# Mutating an antibody Fv against alpha-ribazole phosphatase

The Fv covered a patch of helices and loops on alpha-ribazole phosphatase from Enterobacterales, a surface where aromatic side chains lay among charged and polar ones. All structures and binding outcomes here were computed, with no affinity measurements behind them.

Target sequence: MRLFLVRHGQTEANLSGVFCGTTDVHLTEIGVAQARQVADWLKDIDFTSAACSGLARAKQTADIVLQSHALTAVPDTTLNEMHFGDWEMRHHRDLQREDAENWAAWVADWQHARPTAGESFPEFSMRIERAAQALLTQNNVQGNHLWVAHQGALSLLLAKLLAMPAAAMWHFHFEQGTYSVLDIQDGCVTLRAFNQRTSWQLESRE

Starting Fv: VH: EVTLKESGPALVKPTQTLTLTCTFSGFVPNKYGIEDGWIRQPPGKALEWLANISLDHIKHYNPSLKNRLTISKDTSKNQVVLTMTNMDPVDTATYYCARANLGYFYVWGQGTMVTVSS VL: DIQMTQSPSSLSASVGDRVTITCLASEDIKGSLAWYQQKPGKAPKLLIYAADNLQSGVPSRFSGSGSGTDYTLTISSLQPEDFATYYCQQYRTDVYTFGGGTKVEIK

The two are predicted to dock like this:
């Protein structure tokens, strides 16, 4: 299979610098324009299937990317961003003082930390692992597939698909308004392109 | 650890556009709340914040200078660029790039002196 | 914009003295305050963040306190290397402002 990964467009949460996991914010005008740019680059791709996270910003991005396709992305909550609990819609500057103990724990050891009343990183990692294993264990899936999700979910998914430690996720910054491409064949994953800003016509150059 | 180094012209004529580049080295990655920015200091005077940019290219500017400033980030080159238009002798200062964590600047470049004179 | 008023603008002190520098915000900044040290010809160095958190590698003789609009940097026993200019900075909003600075000079 060939998997196209897209991060949702800009939201008000991105602009204001707040934590945003499961809080259901929508795209800004810039976020819509970013999704339209990706739509233009992918307009000639025949997608066999599409999935997005259960969150509005991912669904909205997917709808725009697929606007010239006879296909709707299927929501999948395993692709949701990490749930930040009481940290949702709060700026890191406020948490550093108002939830100092749990904030300090997060800064010191994010791999074992839990945002207050949120999803721990191990819990987040386990559900992303399930999504990765579902891709790796699928038998003879053909065609082009679109997944639209979030920075944390996609970067961890990519690290897991490439058989890397979870900490490697921080090496993969998915940019808004771009797409990335993986080939997955018999459990072998090849990263074909990362953060592309052009029409997908480059597969013959690999 | 990360290190920062400013580069650009040391002398600029009035009305010209200043372009400064900050190059990062050493550090990987992208924790929530990391931004890169520019701060200036006229000789013998206080620090003045100019602009910040996030990894997602979210930009914030000092409102008194907003119409003169443009900040951009090229992650492929590990660079942050500041452009300041219509330079005046009062803009003579040391210009620092710095990395912010959570809104405070924990790593600073050495600074570059920019003189604006005819 | 949140205005930061720093006092005194300068002071003279001897090695071993207790030094107190104050910073007043024009509105409640909810502890979003940093303190910097700057030596002549050098870049600023972060000392304190979130009003009272000591940055890694900063000597324990430095401490911060305060809340609301009123904040204080204290040096419990001044050392020769502490003669510098000190700045406060608020980061309550995405428009960052610095205090005017306090120059600490040797007596």
């Amino acid at each position: 299979m060939r998997l196209f990964l897209v991060r949702h467009g800009q939201t008000e949460a991105n602009l204001s610098g707040v934590f945003c996991g499961t809080t259901d914010v929508h795209l800004t005008e810039i976020g819509v324009a970013q999704a339209r740019q990706v739509a233009d680059w992918l307009k000639d791709i025949d997608f066999t299937s599409a999935a997005c996270s259960g969150l509005a910003r991912a669904k909205q991005t997917a709808d725009i990317v697929l606007q010239s396709h006879a296909l709707t992305a299927v929501p999948d909550t395993t692709l949701n961003e990490m749930h930040f609990g009481d940290w949702e819609m709060r700026h890191h500057r406020d948490l550093q003082r108002e939830d100092a103990e749990n904030w300090a724990a997060w800064v010191a050891d994010w791999q074992h930390a839990r945002p207050t009343a949120g999803e721990s990183f191990p819990e987040f990692s386990m559900r992303i692992e399930r999504a990765a294993q579902a891709l790796l264990t699928q038998n003879n899936v053909q065609g082009n597939h679109l997944w639209v999700a979030h920075q944390g979910a996609l970067s961890l998914l990519l690290a897991k698909l490439l058989a890397m430690p979870a900490a490697a996720m921080w090496h993969f910054h998915f940019e808004q308004g771009t797409y990335s491409v993986l080939d997955i064949q018999d459990g072998c994953v090849t990263l074909r392109a990362f953060n592309q800003r052009t029409s997908w016509q480059l597969e013959s150059r690999e | 650890e990360v290190t920062l180094k400013e580069s650009g012209p040391a002398l600029v004529k009035p009305t010209q556009t200043l372009t400064l580049t900050c190059t990062f080295s050493g550090f990987v990655p992208n924790k929530y709340g990391i931004e890169d920015g520019w701060i200036r200091q006229p000789p013998g005077k206080a620090l003045e914040w100019l602009a910040n940019i996030s990894l997602d290219h979210i930009k914030h500017y000092n409102p008194s200078l907003k119409n003169r400033l443009t900040i951009s980030k090229d992650t492929s080159k590990n660079q942050v660029v500041l452009t300041m238009t219509n330079m005046d002798p009062v803009d003579t200062a040391t210009y620092y790039c710095a990395r912010a964590n959570l809104g405070y600047f924990y790593v600073w470049g050495q600074g570059t002196m920019v003189t604006v004179s005819s | 914009d949140i205005q930061m008023t720093q006092s005194p603008s300068s002071l003279s002190a001897s090695v071993g003295d207790r030094v107190t520098i104050t910073c007043l915000a024009s509105e409640d900044i909810k502890g979003s305050l940093a303190w910097y040290q700057q030596k002549p010809g050098k870049a600023p160095k972060l000392l304190i963040y979130a009003a009272d958190n000591l940055q890694s590698g900063v000597p324990s003789r430095f401490s911060g306190s305060g809340s609301g609009t009123d904040y204080t940097l204290t040096i419990s026993s001044l050392q020769p290397e502490d003669f510098a200019t000190y700045y406060c900075q608020q980061y309550r909003t995405d428009v960052y402002t610095f205090g005017g600075g306090t120059k600490v000079e040797i007596k």

Binder residues carry a VH or VL prefix, and all others belong to the target. Numbering is sequential along each chain, not by an antibody scheme. Each candidate was made from the running best and compared with it.

## 1. VL D94L

VL D94 in CDR-L3 formed a salt bridge with target R93. With leucine in its place, the candidate came out behind in the prediction. The leucine could not be placed reliably, but losing the charge that paired with the arginine was the likely cost. The starting Fv remained the running best.

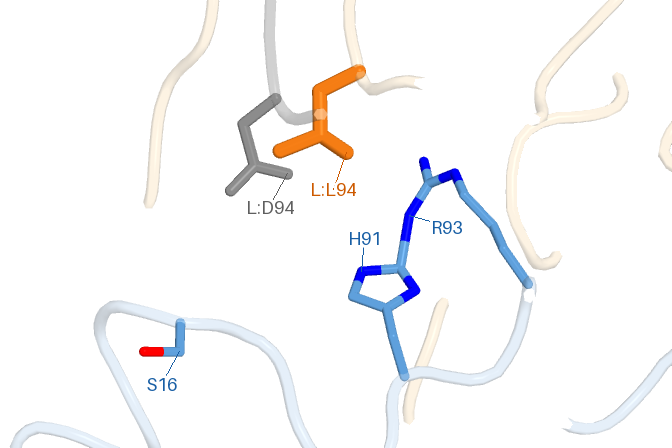
VL D94L is shown with the old side chain in gray, the new one in orange, and target S16, H91 and R93 in blue. Dashes in these pictures mark polar contacts in a single prediction; the text goes by what most predictions agree on, which may be fewer bonds.

## 2. VH Y32L

VH Y32 in CDR-H1 hydrogen-bonded to the backbone of target G17 and rested against F19 and H92. Predicted binding was unchanged with leucine, which was not kept. Only the F19 contact survived, while VL K30 gained packing against target R97. In this setting, the tyrosine's extra contacts apparently added little or were compensated.

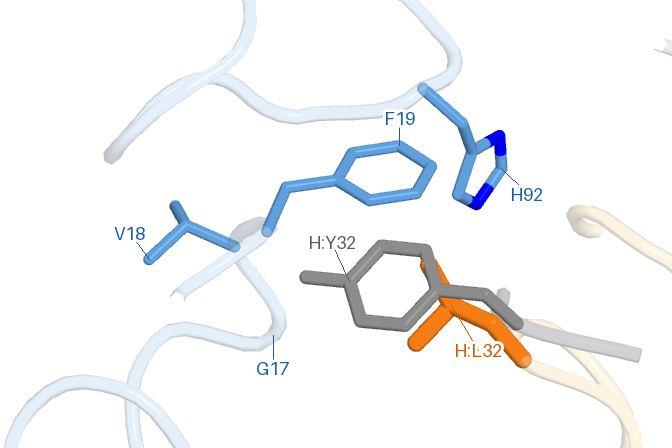
VH Y32L is shown beside target G17, V18, F19 and H92.

## 3. VH L102F

VH L102 in CDR-H3 lay against target H92 and W103. The phenylalanine candidate was predicted to bind far more tightly and became the running best.

VH F102 kept both contacts, reached target W106 and made a backbone hydrogen bond to H92. VH Y32 also gained contact with W106, while VL K30 lost its backbone hydrogen bond to target R97. The broad, flat ring probably filled this aromatic site better than a branched aliphatic chain.

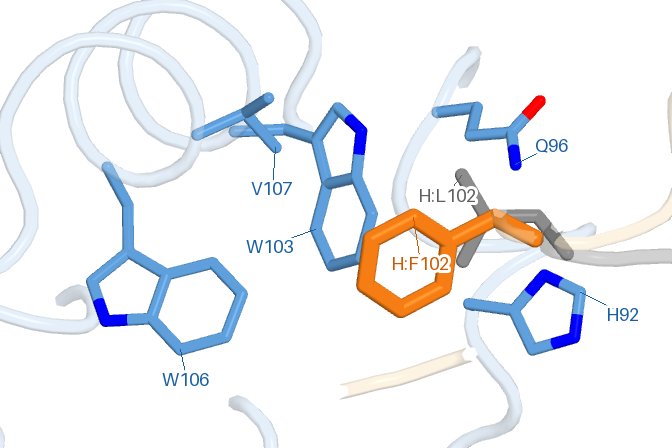
VH L102F appears among target H92, Q96, W103, W106 and V107.

## 4. VL R92Y

VL R92 in CDR-L3 made a salt bridge with target D94 and a backbone hydrogen bond to R93. Tyrosine reduced predicted binding and was dropped.

It retained the backbone bond and leaned on R93, but could not pair charges with target D94. VL Y91 also lost its backbone bond to R93. These losses apparently outweighed new packing between VL K30 and target R97 and a hydrogen bond from VL S32 to target Q96.

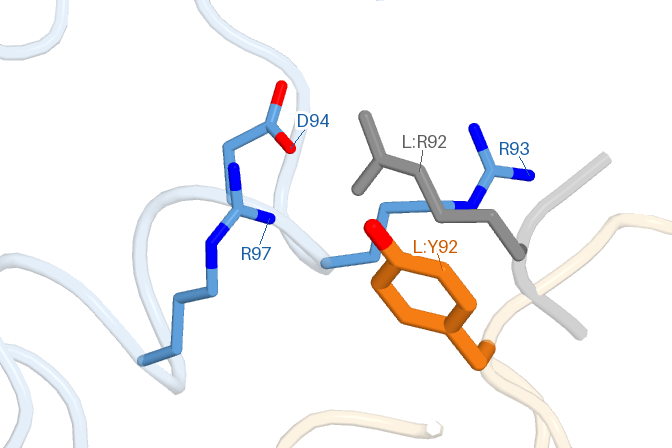
VL R92Y is drawn with target R93, D94 and R97.

## 5. VH F27N

In the running best, VH F27 in CDR-H1 sat against target W170 and H171. The modelled interface deteriorated with asparagine, so phenylalanine stayed. The small polar amide made no lasting target contact, probably because it lacked the reach and nonpolar area to cover those rings.

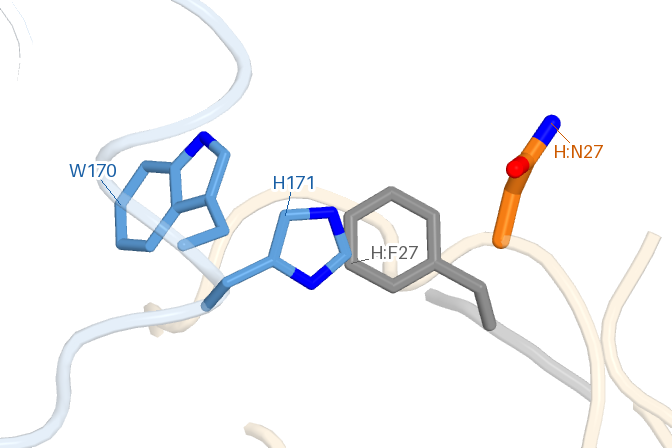
VH F27N is shown next to target W170 and H171.

## 6. VH Y32L

This mutation returned in the VH F102 background, where VH Y32 touched target F84, W106 and W170. The candidate was predicted to bind more weakly and was set aside. Leucine held on to the tryptophans but lost F84. Unlike in candidate 2, the position now lay in a cluster that seemed to reward a ring's reach.

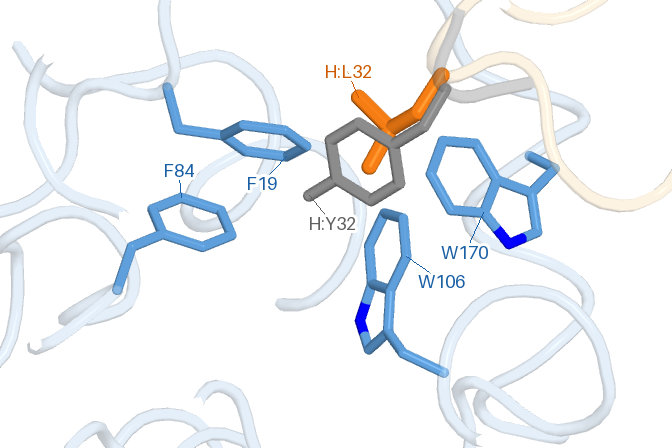
VH Y32L appears with target F19, F84, W106 and W170.

## 7. VH D56E

VH D56 in CDR-H2 formed a salt bridge with target R7 and a hydrogen bond to H173, close to the like charge of E175. The glutamate candidate came out far behind in the prediction and was discarded.

No reliable placement emerged for the new side chain. Since the charge was the same, the extra methylene may have misaligned the carboxylate or pushed it toward target E175.

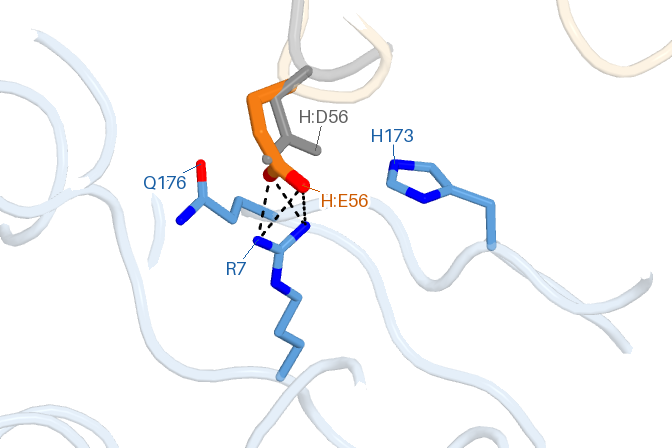
VH D56E is shown with target R7, H173 and Q176.

## 8. VH S54N

VH S54 in CDR-H2 had no consistent contact with the target. Predicted binding improved with asparagine, and this candidate became the running best. VH N54 had no consistent contact either, so the contacts did not explain the gain. An effect on loop shape was one possibility.

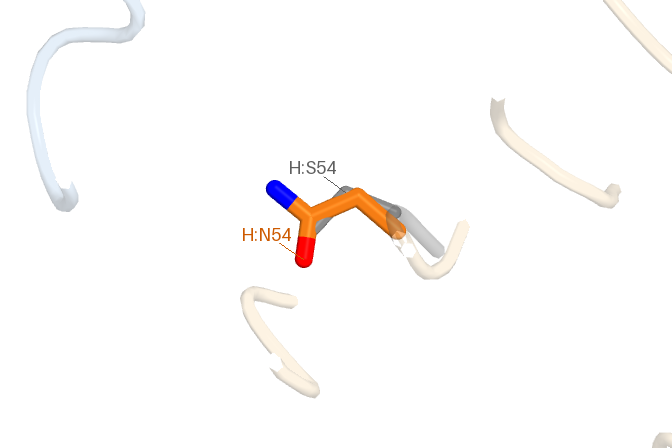
VH S54N is shown with no target residue close enough to draw.

## 9. VH I34V

VH I34 in CDR-H1 made no lasting target contact. Shortening it to valine left the prediction level, and isoleucine stayed. Valine did not engage the target either, and a new backbone hydrogen bond between VH F102 and target Q96 brought no evident benefit.

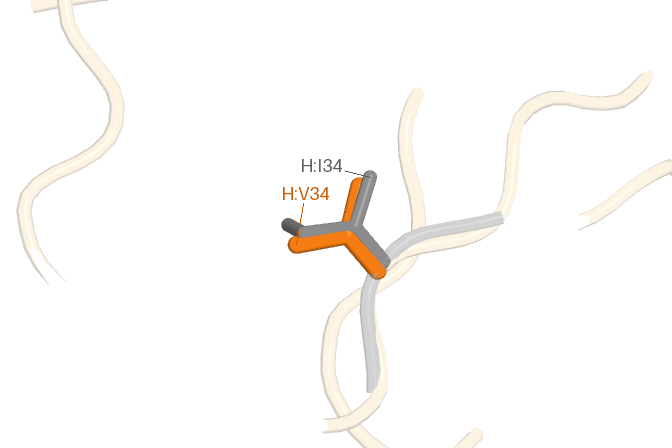
VH I34V appears with no target residue in drawing range.

## 10. VH I58V

VH I58 in CDR-H2 only grazed target Q10, N14 and L15. With valine, the modelled interface neither improved nor deteriorated, and the running best stood. Valine settled against L15, suggesting that either branched side chain could serve this light contact.

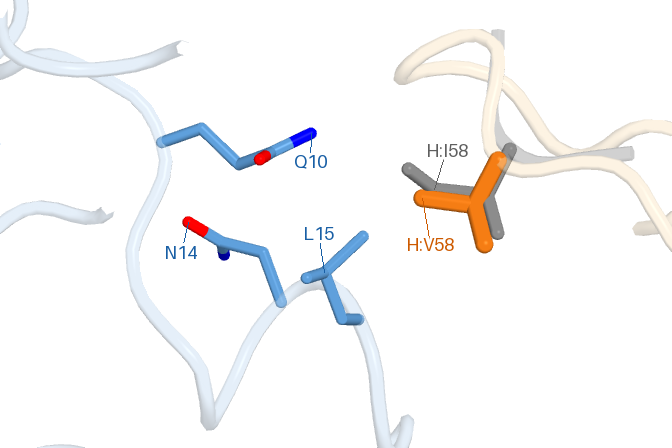
VH I58V is drawn beside target Q10, N14 and L15.

## 11. VH N101Q

VH N101 in CDR-H3 had no persistent partner on the target. The glutamine candidate came out ahead in the prediction and became the running best. The longer amide found no partner either, leaving the gain unexplained by contacts, though it may have helped position the adjacent VH F102.

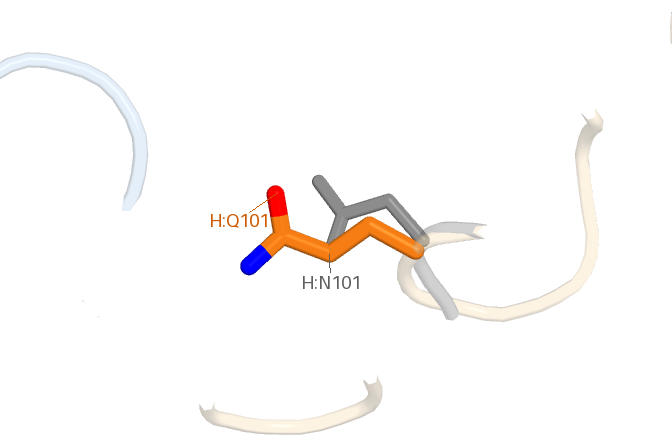
VH N101Q is pictured with no target residue near enough to include.

## 12. VL K30N

VL K30 in CDR-L1 lay along target R97 and made a backbone hydrogen bond to it. Predicted binding was essentially unchanged with asparagine, so lysine stayed. VL N30 merely brushed target R93, D94 and R97, which suggested that the lysine's contacts contributed little overall.

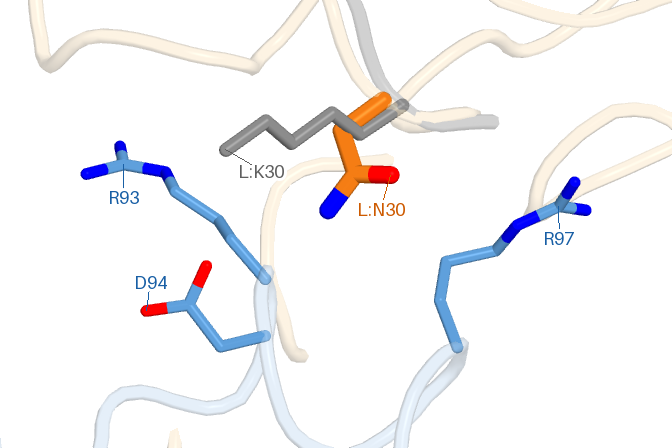
VL K30N is shown near target R93, D94 and R97.

## 13. VH Y32F

VH Y32 now nestled among target F19, F84, W106 and W170. The phenylalanine candidate came out level in the prediction and was not carried forward. It kept all those contacts, so the ring probably mattered more than the hydroxyl. Target R97 gained a backbone hydrogen bond with VL A50 and a salt bridge with VL D52, to no clear advantage.

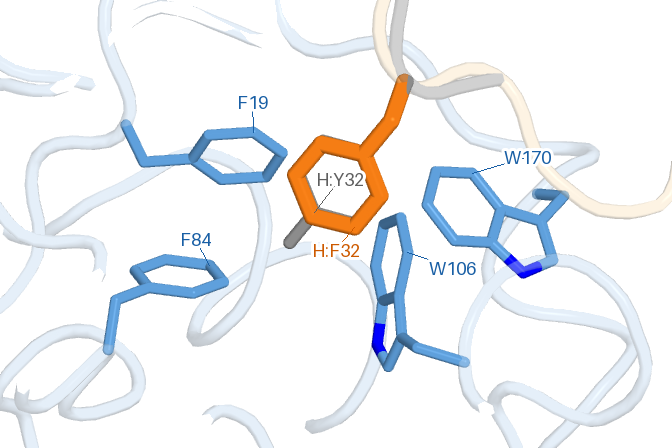
VH Y32F is drawn among target F19, F84, W106 and W170.

## 14. VL G31H

VL G31 in CDR-L1 had no stable target contact. Histidine made no appreciable difference to predicted binding, and glycine was retained. The new ring touched target R97 and hydrogen-bonded to it, perhaps repaying only the cost of displacing water or replacing a flexible glycine.

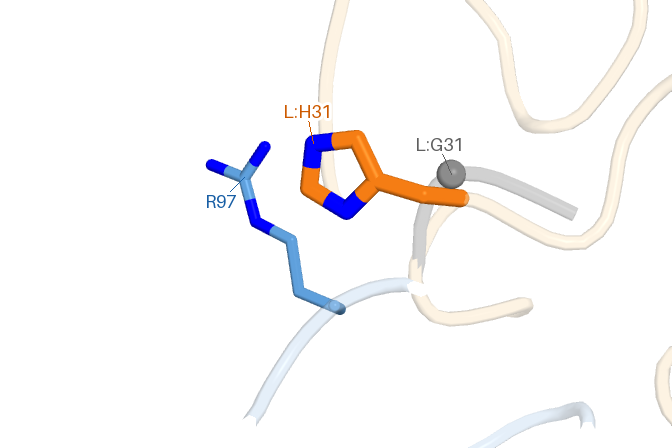
VL G31H appears beside target R97.

## 15. VH F27W

VH F27 still rested on target W170 and H171. The tryptophan candidate was predicted to bind about as tightly and was not adopted. The larger ring contacted target A167 and H171 and hydrogen-bonded to H171, but gave up W170, plausibly an even trade.

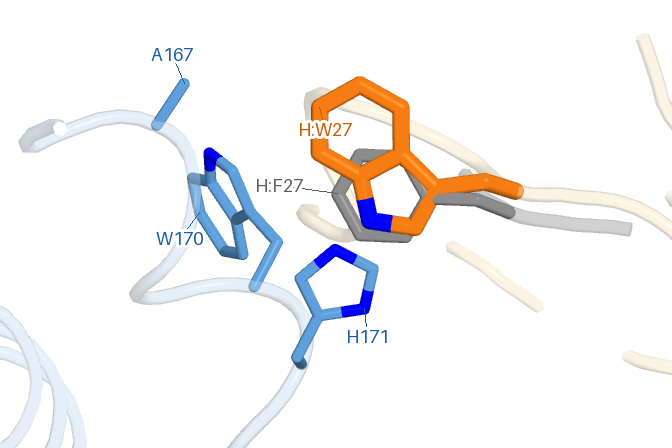
VH F27W is shown with target A167, W170 and H171.

## What the predictions favored

The best design overall was candidate 11, carrying VH S54N, VH N101Q and VH L102F. It was predicted to bind far more tightly than the starting Fv.

Final Fv: VH: EVTLKESGPALVKPTQTLTLTCTFSGFVPNKYGIEDGWIRQPPGKALEWLANINLDHIKHYNPSLKNRLTISKDTSKNQVVLTMTNMDPVDTATYYCARAQFGYFYVWGQGTMVTVSS VL: DIQMTQSPSSLSASVGDRVTITCLASEDIKGSLAWYQQKPGKAPKLLIYAADNLQSGVPSRFSGSGSGTDYTLTISSLQPEDFATYYCQQYRTDVYTFGGGTKVEIK

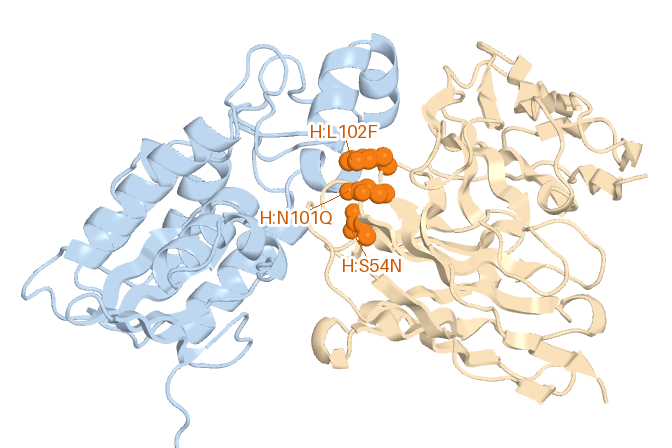
The final complex is shown with the target in pale blue, the binder in pale orange and the side chains that differ from the start as orange spheres.

The predictions favored aromatic side chains against the target's own rings. The largest gain came from VH F102 against target H92, W103 and W106. With that in place, VH position 32 preferred tyrosine or phenylalanine among target F19, F84, W106 and W170, and VH position 27 accepted phenylalanine or tryptophan beside target H171.

They also favored keeping the charge pairs: VH D56 with target R7, VL R92 with target D94, and VL D94 with target R93. VH N54 and VH Q101 helped without consistently touching the target. Trimming VH I34 or VH I58 to valine mattered little, as did adding or removing contacts with target R97.

The mutations to avoid, by these predictions, were those that removed a ring from the aromatic contacts, neutralized the CDR-L3 salt bridges or, above all, lengthened VH D56 to glutamate.